# Nanobody changes at the surface of ThiS

The target is ThiS, a thiamine biosynthesis protein from Methanosphaera. The site spans a strand near its C-terminus, a neighboring strand, a helical patch and an acidic loop.

Target sequence: MTIKLINKKDIKDIEISENTTIADILKKEEIPIETVVVKLNGDTVTEDEKVKNGDELEIIKVIYGG

Starting nanobody: QWQLVESGGGLVQAGGSLRLSCTASGFTFSSLRMGWYRQTAGNEREWVAFIAPSGYTFYADSVEGRFTISRDNAKNTVYLQMNSLKPEDTAVYYCAAVEVDKERPYAILYWGQGTPVTVSS

In silico complex, binder last:
Amino acid sequence: MTIKLINKKDIKDIEISENTTIADILKKEEIPIETVVVKLNGDTVTEDEKVKNGDELEIIKVIYGG
Amino acid sequence: QWQLVESGGGLVQAGGSLRLSCTASGFTFSSLRMGWYRQTAGNEREWVAFIAPSGYTFYADSVEGRFTISRDNAKNTVYLQMNSLKPEDTAVYYCAAVEVDKERPYAILYWGQGTPVTVSS
């Protein structure tokens, strides 16, 4: 199945298997899980969520605020 | 005004255990991703673990199987149970909270003052 991965300017479709979690995708993409939070189809979700065919996964950088 | 306050650090022999606590105030605690970082002298801080609002946990490879992060939303508290401690676990441990801003294209990390942990051989 295919999802759209949005990482700032980088937008790409990726092929993944059933029962893939967001954490699995971050690991495959070599994105350290602690450095980001994610939105799935515009909703803030946690990295244990499974993705479905046609989902849009947006990567949001964590920065220091205080 | 919000705060993050760590406690539970100290001196322990290698192979021993410690439990760190962090109490958060001034947040909607149940919506935060909570975590722990550690820092040794002369180095950048290192991520240790986080726990998602859903309760799922993630660990750095160096501590997986030895450390357990947990949360108690009723007490606004996150814990780090550290077992089988090694001298290389010696560091200042910092509690961290991550808050997603609905209107901004980034998330904000806040951290506390730290609690020192020394593991002697």

The binder's CDR3 pairs with the backbone of target K61 to G65, while CDR1 and CDR2 face target I33, E34 and the T46 to D48 loop. Numbering is sequential along each chain and follows no antibody scheme. All structures and outcomes here are predictions, untested by experiment.

Each mutant alters the binder and is compared with the incumbent, the best design so far, from which it is made.

## 1. A107P

In CDR3, A107 rests against target V37 and V62 and forms backbone hydrogen bonds with K61 and I63. Predicted affinity for A107P drops sharply, and the starting design stays. No reliable complex emerges. Proline lacks an amide hydrogen and probably disrupts the strand pairing.

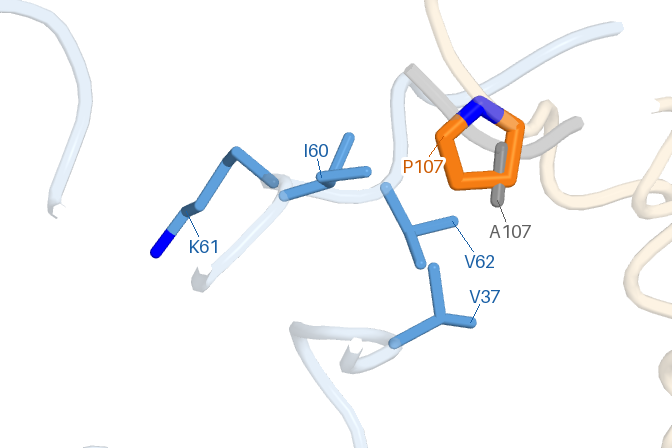
A107P, with the old side chain gray, the new one orange, and target V37, I60, K61 and V62 blue. Only one of the repeated predictions is pictured each time, with dashes for its possible hydrogen bonds; the discussion ignores those that don't recur across predictions.

## 2. V100F + A107I + L109Y

V100 touches target V37, A107 touches V37 and V62, and L109 lies against V62 and Y64. When this mutant is modeled, the complex is strongly destabilized, so the incumbent stays. Its placement is uncertain, but three larger side chains may crowd the paired backbones apart.

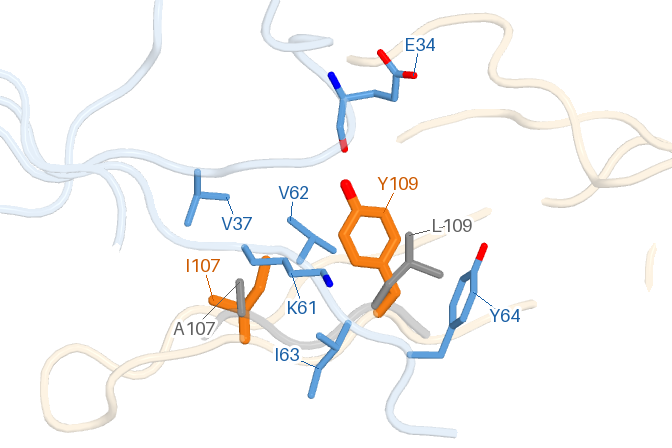
A107I + L109Y overlaid on the incumbent's pose, near target V37, V62 and Y64.

## 3. K102L

K102 in CDR3 only grazes target K39. According to the prediction, K102L makes the binder better at holding the target, and it becomes the incumbent. L102 gains a backbone hydrogen bond to K39. Removing a positive charge near that lysine may ease the loop's approach.

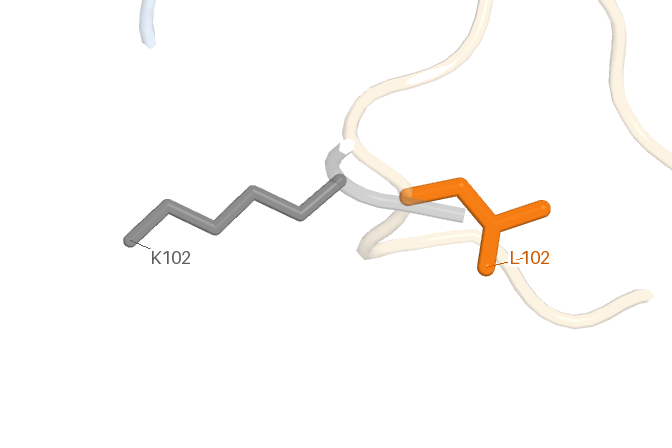
K102L, with no target residue near enough to draw.

## 4. S31G + A52H + P105G

S31 in CDR1 has no lasting contact, A52 in CDR2 brushes target T46, and P105 in CDR3 brushes I60. The computed effect against ThiS is strongly unfavorable, and the mutant is dropped. There is no dependable pose to explain why, though two new glycines could loosen the loops.

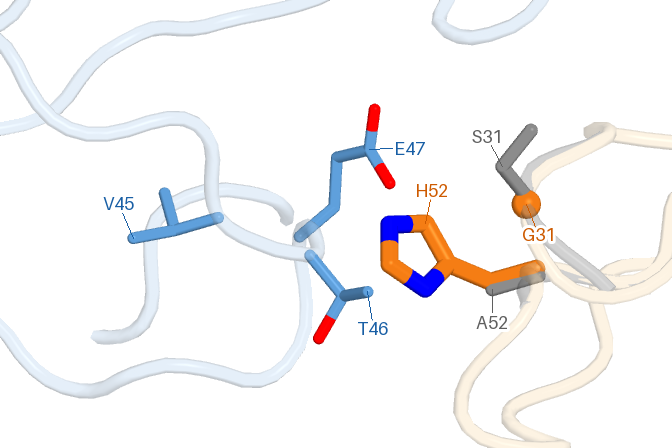
S31G + A52H overlaid on the incumbent's pose, with target V45, T46 and E47.

## 5. F50Y + D101S + Y106Q

F50 in CDR2 contacts target E34; in CDR3, D101 skims T44 and Y106 leans on I63. The predicted effect on binding is unfavorable, so the incumbent stands. Y50 adds target I33 and a hydrogen bond to E47, and Q106 keeps I63, but binder L102 loses its bond to K39. These mixed shifts do not clearly explain the decline.

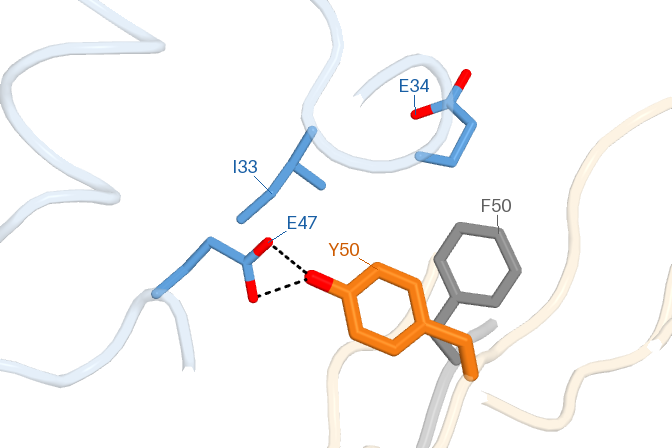
F50Y beside target I33, E34 and E47.

## 6. S54D + V100W + L102F

S54 in CDR2 lightly meets target T46, V100 contacts V37 and T44, and L102 bonds to K39. The predicted call is no real difference, and nothing is carried forward. Both new rings reach target K39 and T44, and D54 hydrogen-bonds to T46. Repulsion between D54 and target D48, and binder L109 losing V62, may cancel those gains.

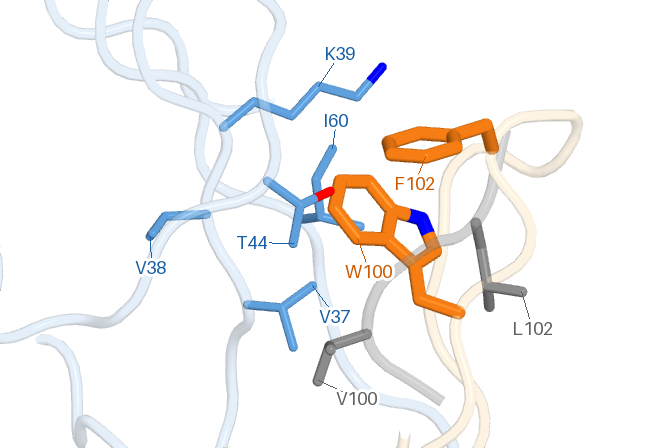
V100W + L102F among target V37, K39, T44 and I60.

## 7. Y56S + F58Y + I108T

In CDR2, Y56 lies against target D48 and F58 against I33 and E47; I108 in CDR3 touches G65. Predicted affinity goes up, and this mutant becomes the incumbent. Binder S56 and S54 both hydrogen-bond to D48, and Y58 reaches target A23, although the K39 bond disappears. Small hydroxyl side chains plausibly suit the acidic loop, but no change is isolated.

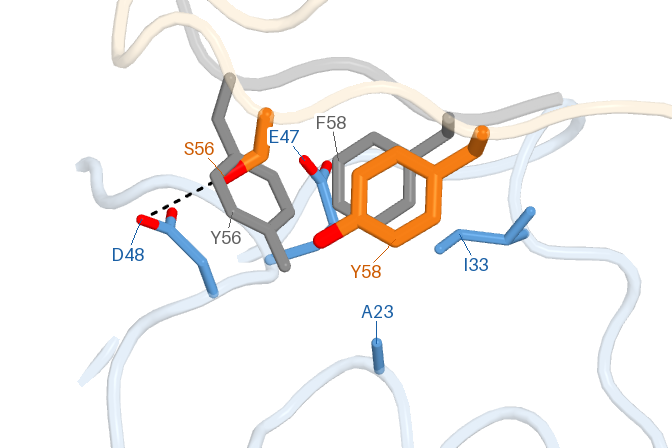
Y56S + F58Y with target A23, I33, E47 and D48.

## 8. S31G + A52H + Y58F

S31 still lacks a regular partner, A52 touches target T46, and Y58 covers A23, I33 and E47. When these changes are modeled, the complex is stabilized, and all three are kept. H52 retains T46 and hydrogen-bonds to E47, while F58 trades A23 for D48. The added bond may help. S31G + A52H also appears in mutant 4, suggesting that P105G or the different background caused that loss.

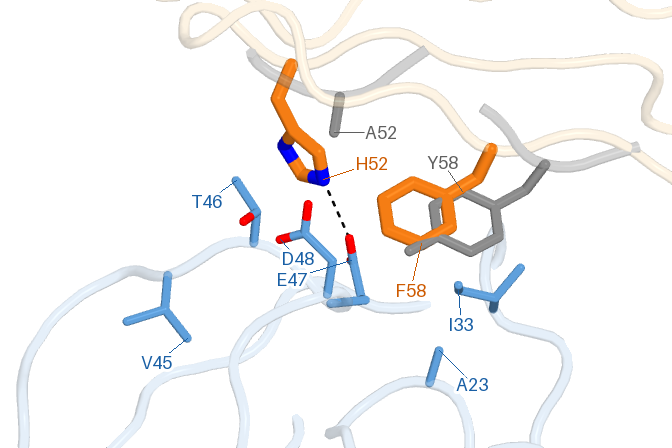
A52H + Y58F with target A23, I33, T46, E47 and D48.

## 9. R33I + S56K + F58Y

Binder R33 in CDR1 hydrogen-bonds to the backbone of target E34 and V36 and forms a salt bridge with E47. S56 bonds to D48, and F58 contacts target I33, E47 and D48. According to the prediction, this mutant holds the target far less well, and it is discarded. K56 pairs with D48 and Y58 bonds to E47, but the new isoleucine merely touches V37. Losing arginine's polar network probably outweighs the additions.

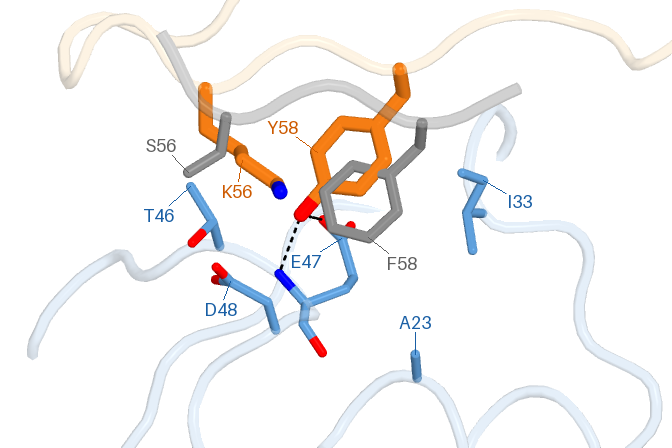
S56K + F58Y near target I33, T46, E47 and D48.

## 10. F50Y + S56D + P105L

F50 sits against target I33, E34 and E47, S56 bonds to D48, and P105 grazes I60. The modeled result is strongly unfavorable, leaving the incumbent in place. The mutant cannot be placed with confidence; an aspartate facing target D48 is one plausible cause.

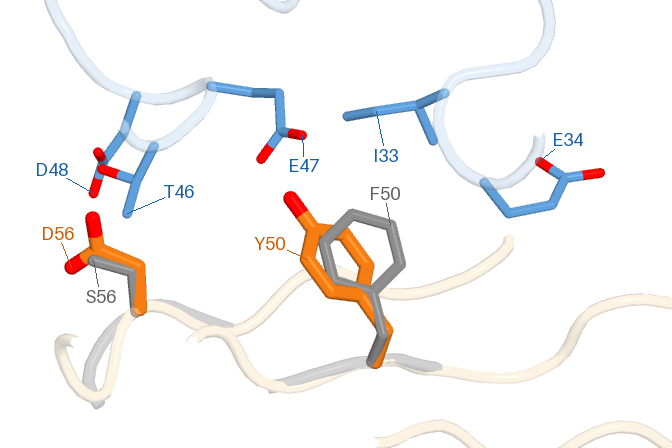
F50Y + S56D overlaid on the incumbent's pose, near target I33, E34, E47 and D48.

## 11. L102R + A107Y + L109M

L102 now only brushes target K39, while A107 and L109 pair with the target strand and flank V62. The computed effect on binding is severely unfavorable, and the changes are dropped. No trustworthy pose results. Tyrosine may not fit alanine's space, and arginine returns a positive charge near K39.

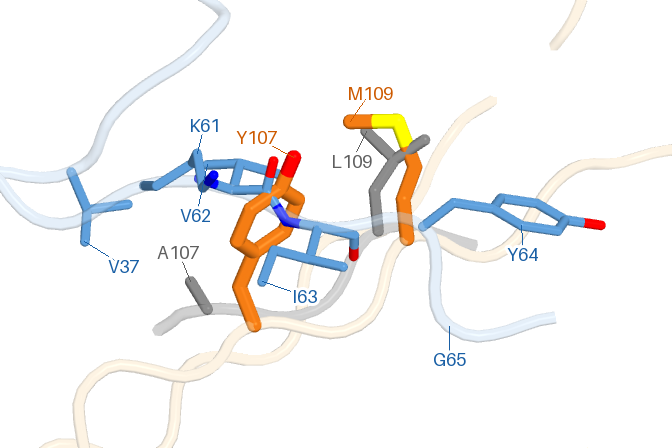
A107Y + L109M overlaid on the incumbent's pose, along target V37 and K61 to G65.

## 12. R33Q + F58Y + Y106H

R33 links target E34, V36 and E47, F58 contacts I33, E47 and D48, and Y106 touches I63. The predicted call is far worse, so the incumbent stays. The binding geometry is unresolved. Shorter, neutral glutamine cannot replace the salt bridge, which may contribute.

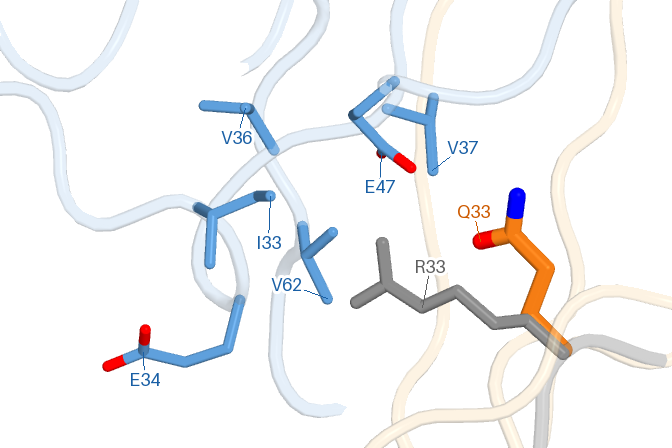
R33Q overlaid on the incumbent's pose, with target E34, V36 and E47.

## 13. Y110R

Y110 in CDR3 rests on target G65. Predicted affinity for Y110R falls steeply, and tyrosine stays. R110 still touches G65, but binder Y37, V98 and V100 lose target E34, V62 and V37, respectively. The ring may support the shape of CDR3 and so the wider interface.

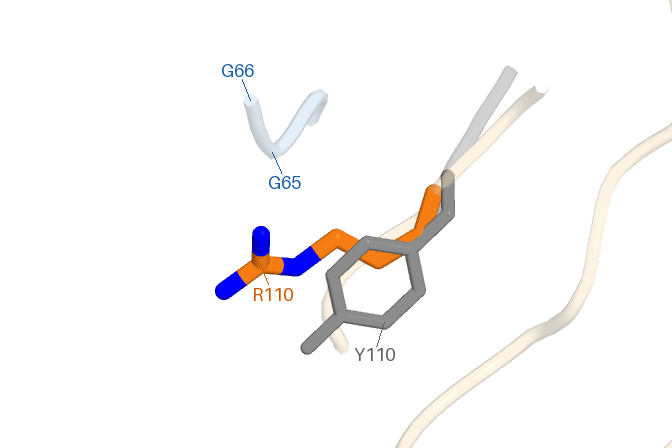
Y110R beside target G65 and G66.

## 14. R33F

R33 bonds to the target backbone at E34 and V36 and pairs with E47. When R33F is modeled, the complex is greatly destabilized, and arginine is retained. No convincing pose forms. Phenylalanine offers neither charge nor side-chain donors, and this lone change supports the reading of mutants 9 and 12.

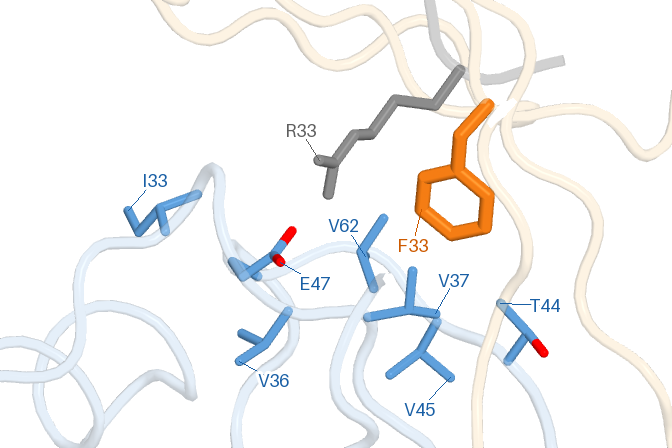
R33F overlaid on the incumbent's pose, among target I33, V36, V37 and E47.

## 15. F58Y + Y106E + L109A

F58 contacts target I33, E47 and D48, Y106 meets I63, and L109 covers V62 and Y64. According to the prediction, this mutant is much worse at holding the target, and it is set aside. A109 keeps the backbone bonds but loses V62, and binder T108 and Y110 leave G65. Reduced hydrophobic packing is a likely contributor.

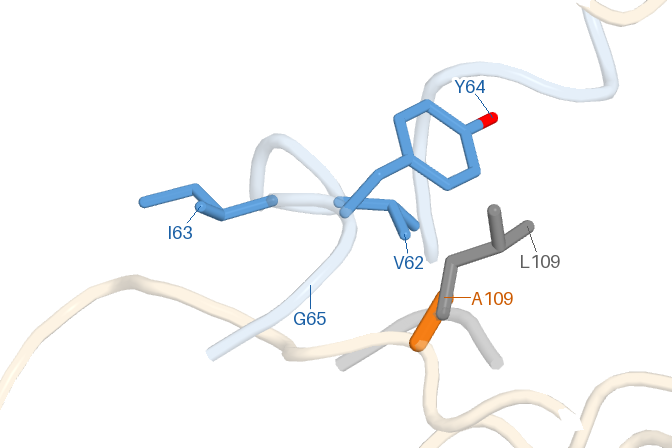
L109A against target V62, I63, Y64 and G65.

## 16. Y106E

Y106 lies against target I63. Y106E has essentially no computed effect, so the incumbent remains. E106 keeps I63 and forms a salt bridge with target K8, and binder L102 regains its K39 bond. The cost of desolvating the charges may offset this. The loss in mutant 15 therefore probably involves its other changes.

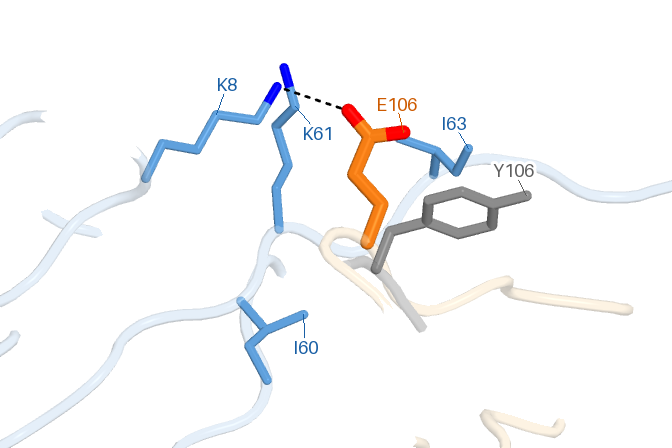
Y106E with target K8, I60, K61 and I63.

## 17. H52D + S54T + V98A

H52 touches target T46 and bonds to E47, S54 skims T46, and V98 in CDR3 contacts V62. The predicted effect on binding is strongly unfavorable, and none is kept. With no reliable pose, repulsion from E47 and thinner packing at V62 are only possibilities.

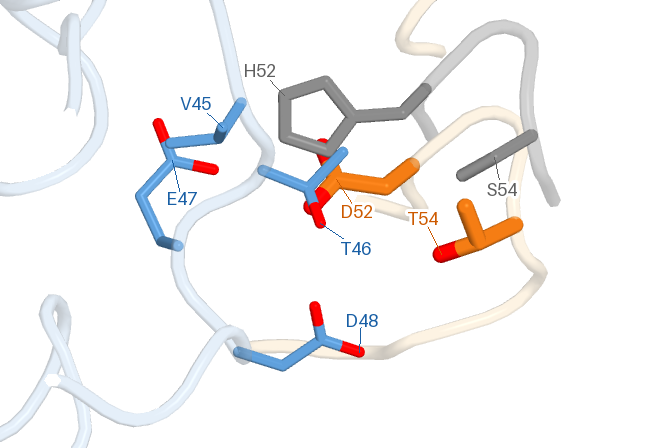
H52D + S54T overlaid on the incumbent's pose, beside target V45 to D48.

## 18. S56T + F58I + T108E

S56 touches target T46 and bonds to D48, F58 spans I33, E47 and D48, and T108 meets G65. The modeled call is much worse, and the incumbent holds. Neither T56 nor I58 engages D48, and binder A107 loses V37. A poorer fit at both patches may be responsible.

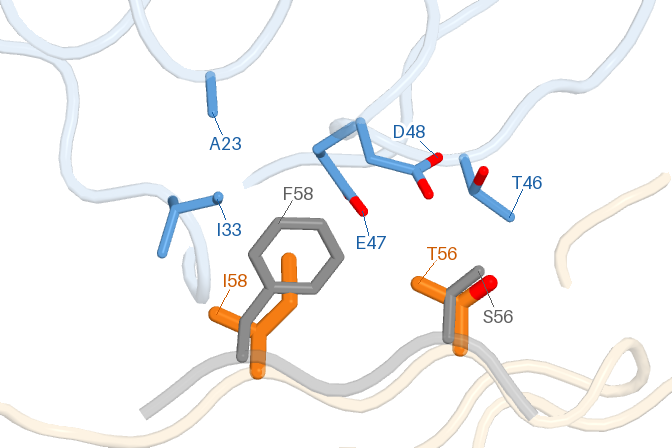
S56T + F58I near target I33, T46, E47 and D48.

## 19. H52N + V98F + Y106G

H52 engages target T46 and E47, V98 touches V62, and Y106 touches I63. Predicted affinity goes far down, and the mutant is dropped. N52 preserves histidine's contacts and F98 adds target V37, but G106 scarcely meets the strand and binder R33 loses its E34 bond. Added bulk or a looser CDR3 may shift the interface.

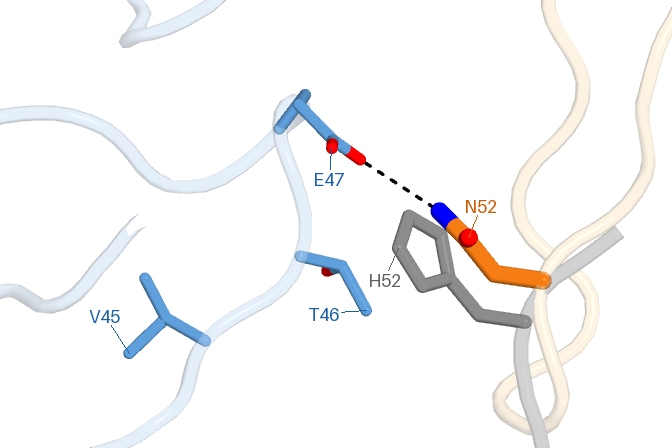
H52N beside target V45, T46 and E47.

## The best design and what ThiS wants

Mutant 8 is the overall best, with predicted binding far better than the start. It carries S31G + A52H + Y56S + K102L + I108T, with position 58 back at phenylalanine.

Final sequence: QWQLVESGGGLVQAGGSLRLSCTASGFTFSGLRMGWYRQTAGNEREWVAFIHPSGSTFYADSVEGRFTISRDNAKNTVYLQMNSLKPEDTAVYYCAAVEVDLERPYATLYWGQGTPVTVSS

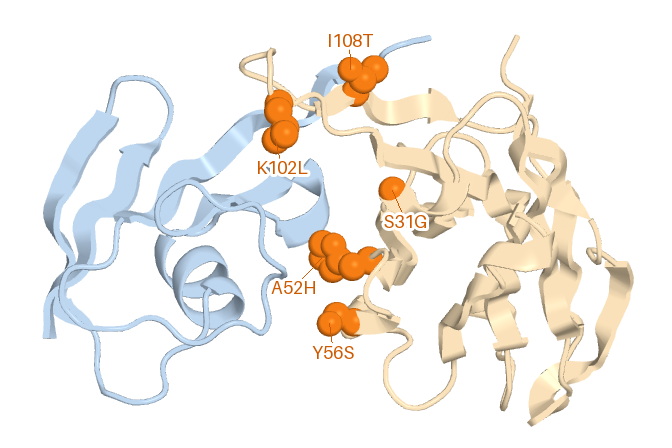
The final complex, with ThiS pale blue, the binder pale orange and side chains that differ from the start as orange spheres.

The predictions favor a CDR3 that pairs with target K61, I63 and G65, using a small alanine at binder position 107 and leucine at 109. Binder V98 and V100 cover the target's valines, and aromatic Y110 appears to support the loop. Leucine is preferred to lysine at 102, while 106 accepts tyrosine or glutamate.

Around the acidic loop, they favor arginine at binder position 33, reaching both target E47 and the nearby backbone. Aromatic F50 and F58 cover target I33, and the donors H52 and S56 meet E47 and D48, though these four positions are only ever changed in combinations.

The predictions argue against replacing R33, proline at 107 and arginine at 110. Less directly, they disfavor bulk at 107, trimming L109, and acidic side chains at 52 or 56.